Student: What surface does this minibinder cover on its target, a nucleotidyltransferase family protein from the Patescibacteria group?

The target is MNELNQTILFLVEKLKEVDYCFIGSASLFIRGAKLNPRDIDILVEEKDFEGLKTVLTKEIGQEPLIKENKIVYSYQGVEVEAMIAGVDPLRDPGCLQKKENVEFSGILAPCMCLPEEILAYQKLGRVDRVEQAENILKNKKT

The starting binder is GLSEEELERLERIETRYESATRIAEAQGVDVELAFQGVERIIKEEPDGGEDSVARDIYMYVQANQ

Tutor: It covers hydrophobic patches set among charged strands, loops and helices. All structures and outcomes here are computed, with no experimental confirmation. Substitutions are in the binder, and other residues are the target's unless marked.

Student: Alanine 26 grazes Gln122 through Gly125, glutamine 27 hydrogen-bonds to Lys123's backbone, and tyrosine 58 rests on Pro89, Leu90, Lys123 and Leu124. Could changing these binder residues to glutamine, tyrosine and proline, respectively, cost some grip?

Tutor: Yes, the predicted grip loosens greatly, and no reliable pose emerges. Proline may break the binder's third helix.

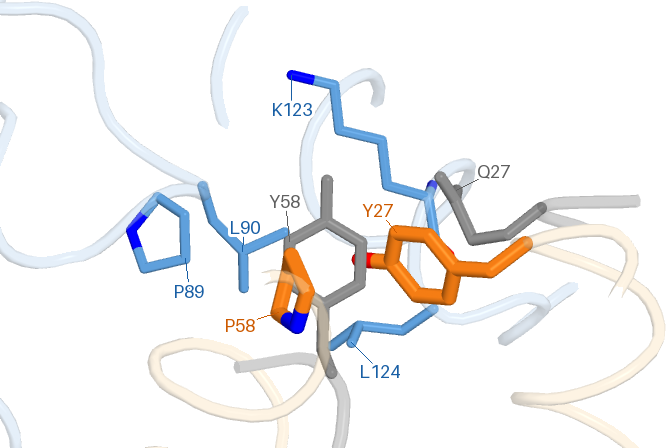
Tyrosine 58 to proline and glutamine 27 to tyrosine are overlaid on the earlier pose, old side chains gray, new orange, and target Pro89 and Lys123 blue. Here and below, any dashes link polar atoms that lie close in one sampled model; the text counts only contacts that most of the models share.

Student: Is a mutant with alanine 26 to serine, aspartate 47 to asparagine and aspartate 51 to arginine better? Binder Asp47's backbone bonds to Arg38, and binder Asp51 to Ser25, Tyr121 and Arg129.

Tutor: No, it is predicted to be far poorer. Serine reaches Lys123's backbone, but those bonds vanish, and Arg91 probably repels the arginine.

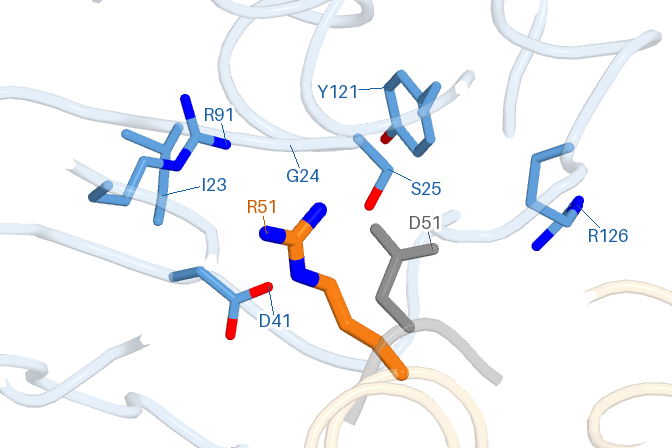
Aspartate 51 to arginine appears with Ser25 and Arg91.

Student: Binder Ser52 hydrogen-bonds to Lys70 and Glu81, and binder Met59 touches Asn69 and Pro89. Should glutamine 27 to aspartate, serine 52 to methionine, tyrosine 58 to glutamine and methionine 59 to leucine enhance or reduce affinity?

Tutor: A large reduction is expected, with no dependable pose. Crowding at 52 or lost hydrophobic contact at 58 could contribute.

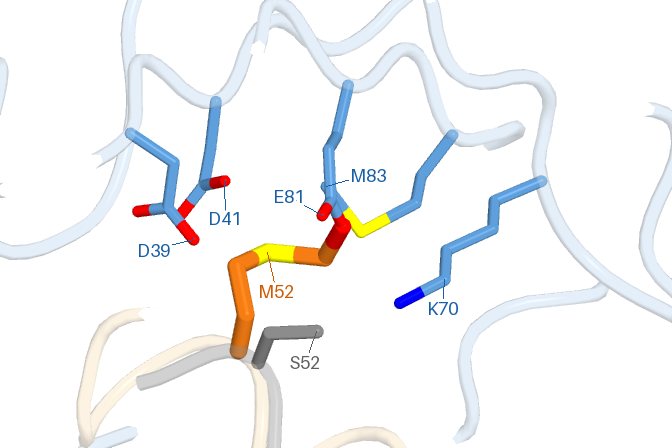
Serine 52 to methionine appears with Lys70 and Glu81.

Student: Is binding preserved with alanine 26 to leucine, glutamate 45 to aspartate and aspartate 56 to glutamate? Both original acids pair with Lys70.

Tutor: No, predicted binding falls sharply. Neither replacement acid holds a contact, suggesting that reach matters alongside charge.

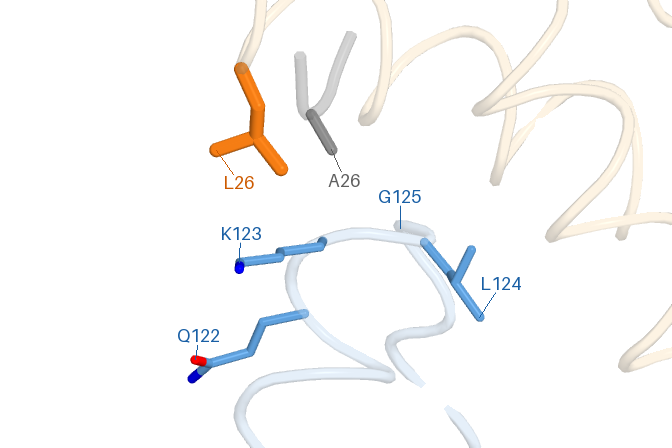
Alanine 26 to leucine appears with Gln122 and Lys123.

Student: Binder Arg55 pairs with Asp41, Glu81 and Asp88. Assess whether glutamate 45 to aspartate, aspartate 51 to glutamate, serine 52 to alanine and arginine 55 to glutamine damage binding.

Tutor: They do; modelled binding suffers. Position 51 keeps its partners, but the serine's hydrogen bonds and arginine's salt bridges disappear, plausibly explaining the loss.

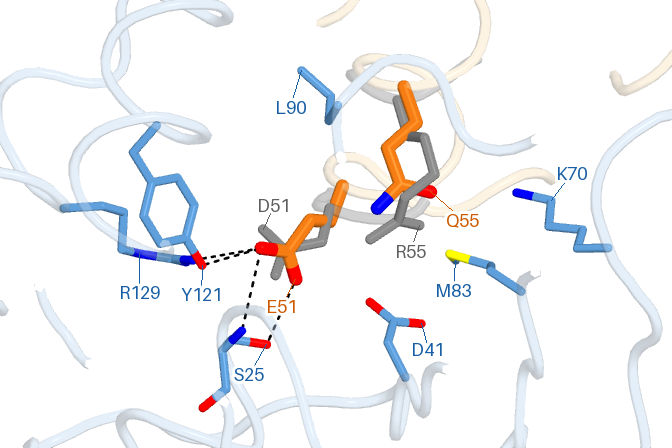
Aspartate 51 to glutamate and arginine 55 to glutamine appear with Asp41 and Met83.

Student: Would arginine 22 to asparagine, glycine 48 to alanine and methionine 59 to arginine gain or lose affinity? The old arginine lies against Gly125 and Arg126, and the glycine brushes Arg38.

Tutor: Likely neither; predicted affinity holds, and the start remains the incumbent. A new salt bridge from 59 to Glu68 may offset lost contacts with Arg126 and Tyr121.

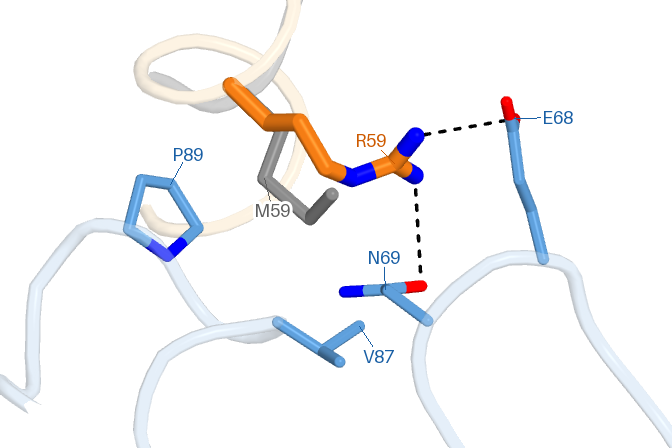
Methionine 59 to arginine appears with Glu68 and Pro89.

Student: Could isoleucine 41 to leucine, glutamate 45 to aspartate and alanine 63 to glutamate loosen the grip? Only the old glutamate has a steady partner, Lys70.

Tutor: No, the computed grip stays about the same, and the incumbent stands. Aspartate pairs with Lys67 instead, perhaps an even trade.

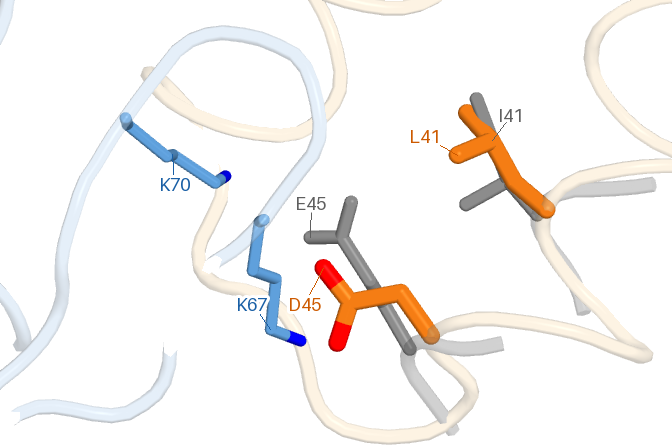
Glutamate 45 to aspartate and isoleucine 41 to leucine appear with Lys67 and Lys70.

Student: Do threonine 15 to glutamate, methionine 59 to arginine and glutamine 62 to methionine make a better binder? Positions 15 and 62 lack steady contacts.

Tutor: Yes, this mutant is predicted better and becomes the incumbent. Arginine keeps the methionine's packing and pairs with Glu68. That may help, but the same substitution appeared in a neutral mutant, so it cannot take sole credit.

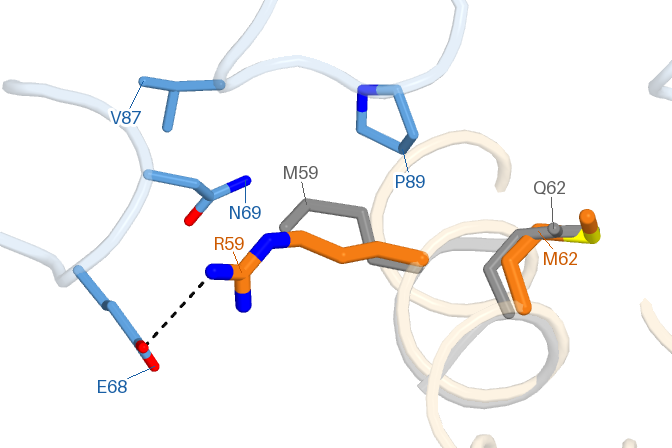
Methionine 59 to arginine and glutamine 62 to methionine appear with Glu68 and Pro89.

Student: Are glutamate 44 to alanine, glutamate 45 to glutamine, serine 52 to proline and arginine 55 to leucine enhancing or reducing? The first skims Lys67; the others engage Lys70, Glu81 and Asp41 between them.

Tutor: They are expected to be strongly reducing. The binder sits differently, with all four positions disengaged, probably reflecting lost charge pairs and a distorted helix.

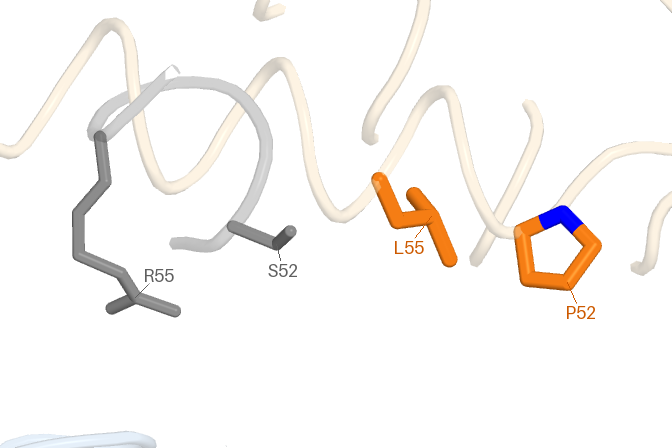
Arginine 55 to leucine and serine 52 to proline appear with the old binder overlaid on the new pose.

Student: Does binding survive alanine 26 to arginine, arginine 40 to histidine, aspartate 51 to glycine and arginine 59 to lysine? Binder Arg40 only grazes Glu68.

Tutor: No, predicted binding drops steeply. Lysine retains the Glu68 bridge, so a likelier cause is glycine abandoning the aspartate's bonds without replacing them.

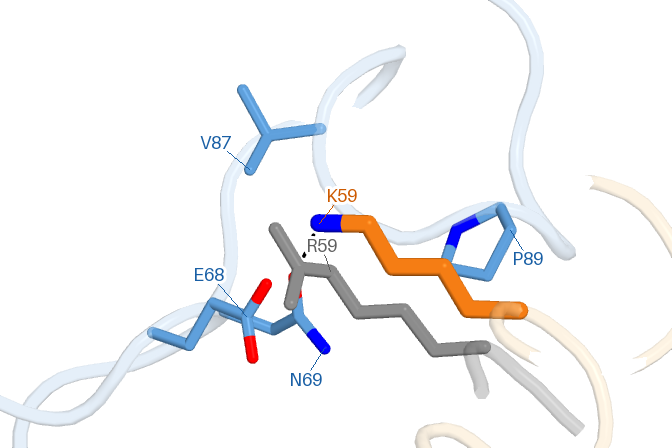
Arginine 59 to lysine appears with Glu68 and Asn69.

Student: Binder Asp56 bonds to Asn69 and Lys70. Assess whether glutamate 45 to leucine, aspartate 51 to lysine and aspartate 56 to asparagine do damage.

Tutor: They do; computed binding suffers badly, leaving no trustworthy pose. Removing three acids that face Lys70 and Arg129 probably spoils the charge match.

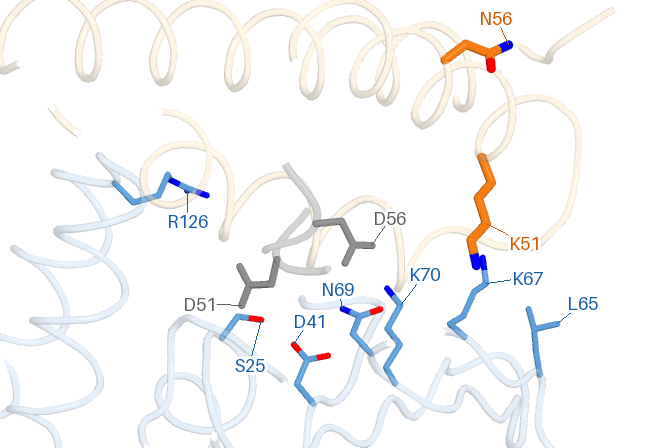
Aspartate 51 to lysine and aspartate 56 to asparagine are overlaid on the earlier pose near Ser25 and Lys70.

Student: Would glutamate 45 to aspartate, aspartate 51 to leucine, tyrosine 58 to leucine and arginine 59 to lysine gain or lose affinity? Their current partners include Lys70, Arg129, Leu124 and Glu68, respectively.

Tutor: A gain is predicted, and all four enter the incumbent. Binder Leu51 nestles against the target's Ile23, Asp41 and Met83, while the other three keep the partners you name. Hydrophobic packing may outweigh the bonds of an acid uncomfortably close to Asp41, though no mutant isolates this.

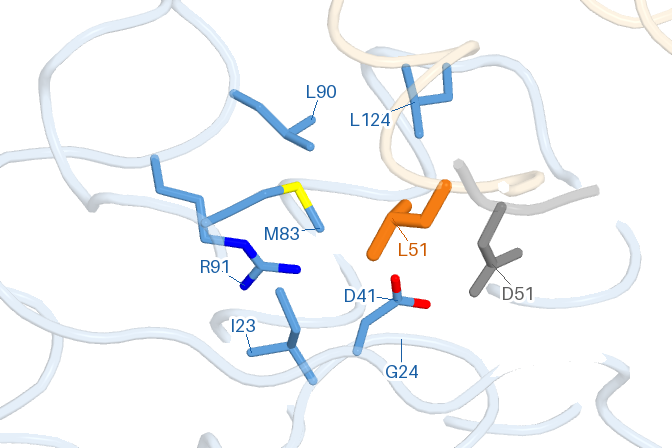
Aspartate 51 to leucine appears with target Ile23, Asp41 and Met83.

Student: Could arginine 22 to lysine, alanine 26 to tyrosine, aspartate 47 to leucine and lysine 59 to arginine cost grip? That aspartate now just brushes Glu79.

Tutor: Yes, the modelled grip loosens. Tyrosine adds packing, but position 22 no longer rests on Arg126 and binder Leu58 leaves Leu90. Perhaps the bulky ring displaces its neighbours.

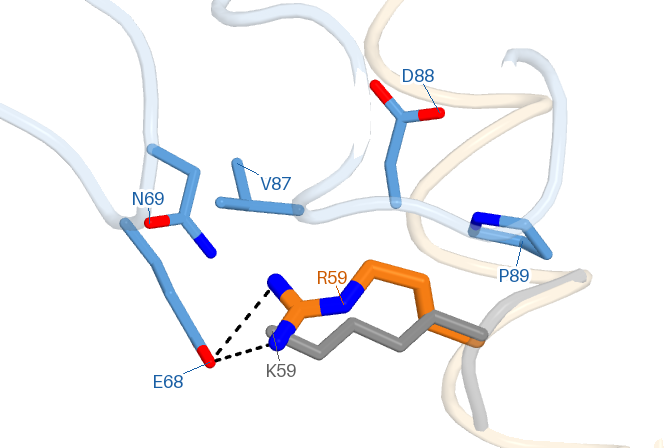
Lysine 59 to arginine appears with Glu68 and Pro89.

Student: Do alanine 26 to tryptophan, aspartate 45 to glutamine and glycine 48 to glutamine beat the incumbent? The aspartate contacts Lys67 and Lys70; the glycine skims Lys70 and Glu81.

Tutor: No, predicted binding is far poorer, without a credible pose. Added bulk and lost charge are both suspects.

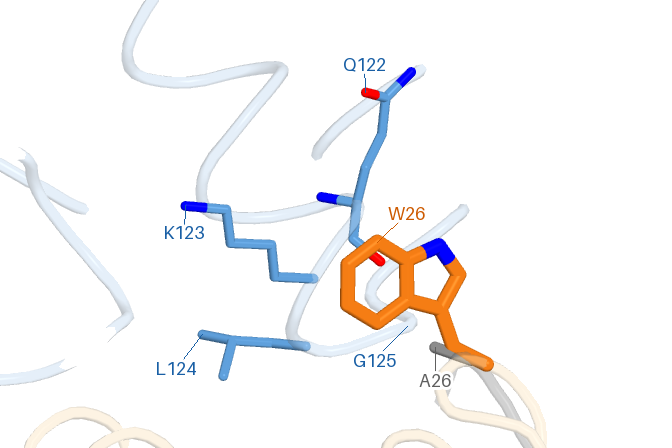
Alanine 26 to tryptophan is overlaid on the earlier pose beside Gln122 through Gly125.

Student: Is binding preserved with glutamate 44 to leucine, glutamate 50 to leucine and leucine 51 to glutamate? Binder Glu44's backbone bonds to Lys67, and binder Glu50 pairs with Arg126 and Arg129.

Tutor: No, it is predicted to fall greatly. Position 51 regains polar partners but loses its hydrophobic ones, and both new leucines disengage. Losing the bridges from position 50 probably adds to the cost.

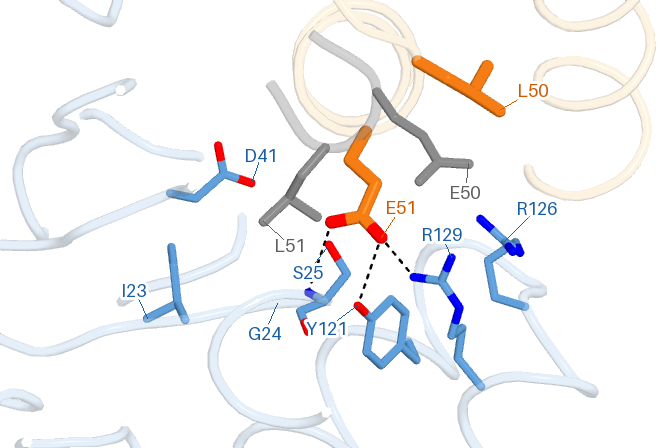
Leucine 51 to glutamate and glutamate 50 to leucine appear with Arg126 and Arg129.

Student: Should arginine 22 to asparagine, isoleucine 23 to valine, leucine 58 to tyrosine and lysine 59 to arginine enhance or reduce affinity? That isoleucine leans on Leu124.

Tutor: A reduction is expected. Valine keeps Leu124, but position 59 loses Glu68, and binder Leu51 and Ser52 leave Met83, which may explain it.

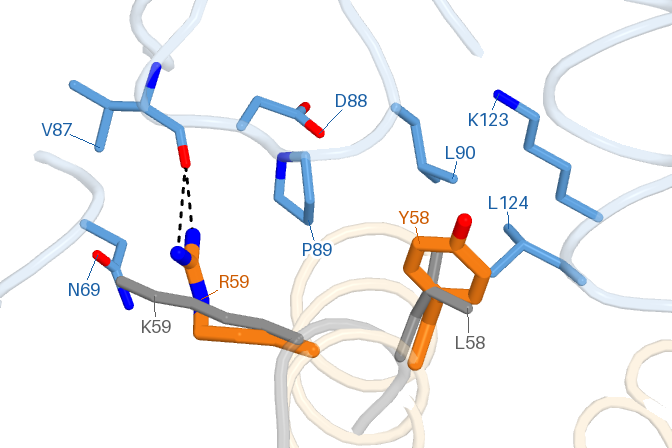
Leucine 58 to tyrosine and lysine 59 to arginine appear with Asn69, Pro89 and Leu124.

Student: Which design is best overall?

Tutor: The incumbent, predicted to be far better than the start, carries binder residues Glu15, Asp45, Leu51, Leu58, Lys59 and Met62. In its confidently modelled interface, its Glu15 also pairs with Arg38 and its Met62 touches Pro89.

Its sequence is GLSEEELERLERIEERYESATRIAEAQGVDVELAFQGVERIIKEDPDGGELSVARDILKYVMANQ

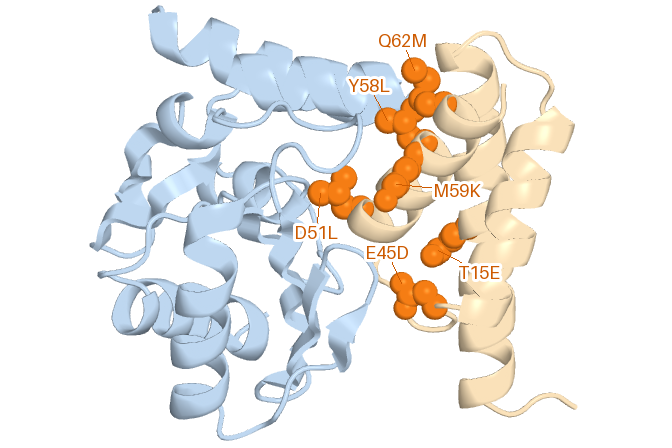
The whole complex shows the target pale blue, the binder pale orange and substituted side chains as orange spheres.

Student: What does this target want from a binder?

Tutor: The predictions favor an interface carried by the binder's third helix: leucine at 51 against Met83, a hydrophobic side chain at 58 between Pro89 and Leu124, and serine at 52 for Lys70 and Glu81. Around these, they favor acids at 45 and 50 facing Lys70 and Arg129, arginine at 55 for Asp88, and lysine at 59 for Glu68. Although substitutions always come in groups, the predictions argue against prolines in that helix, glycine or positive charge at 51, and bulk at 26.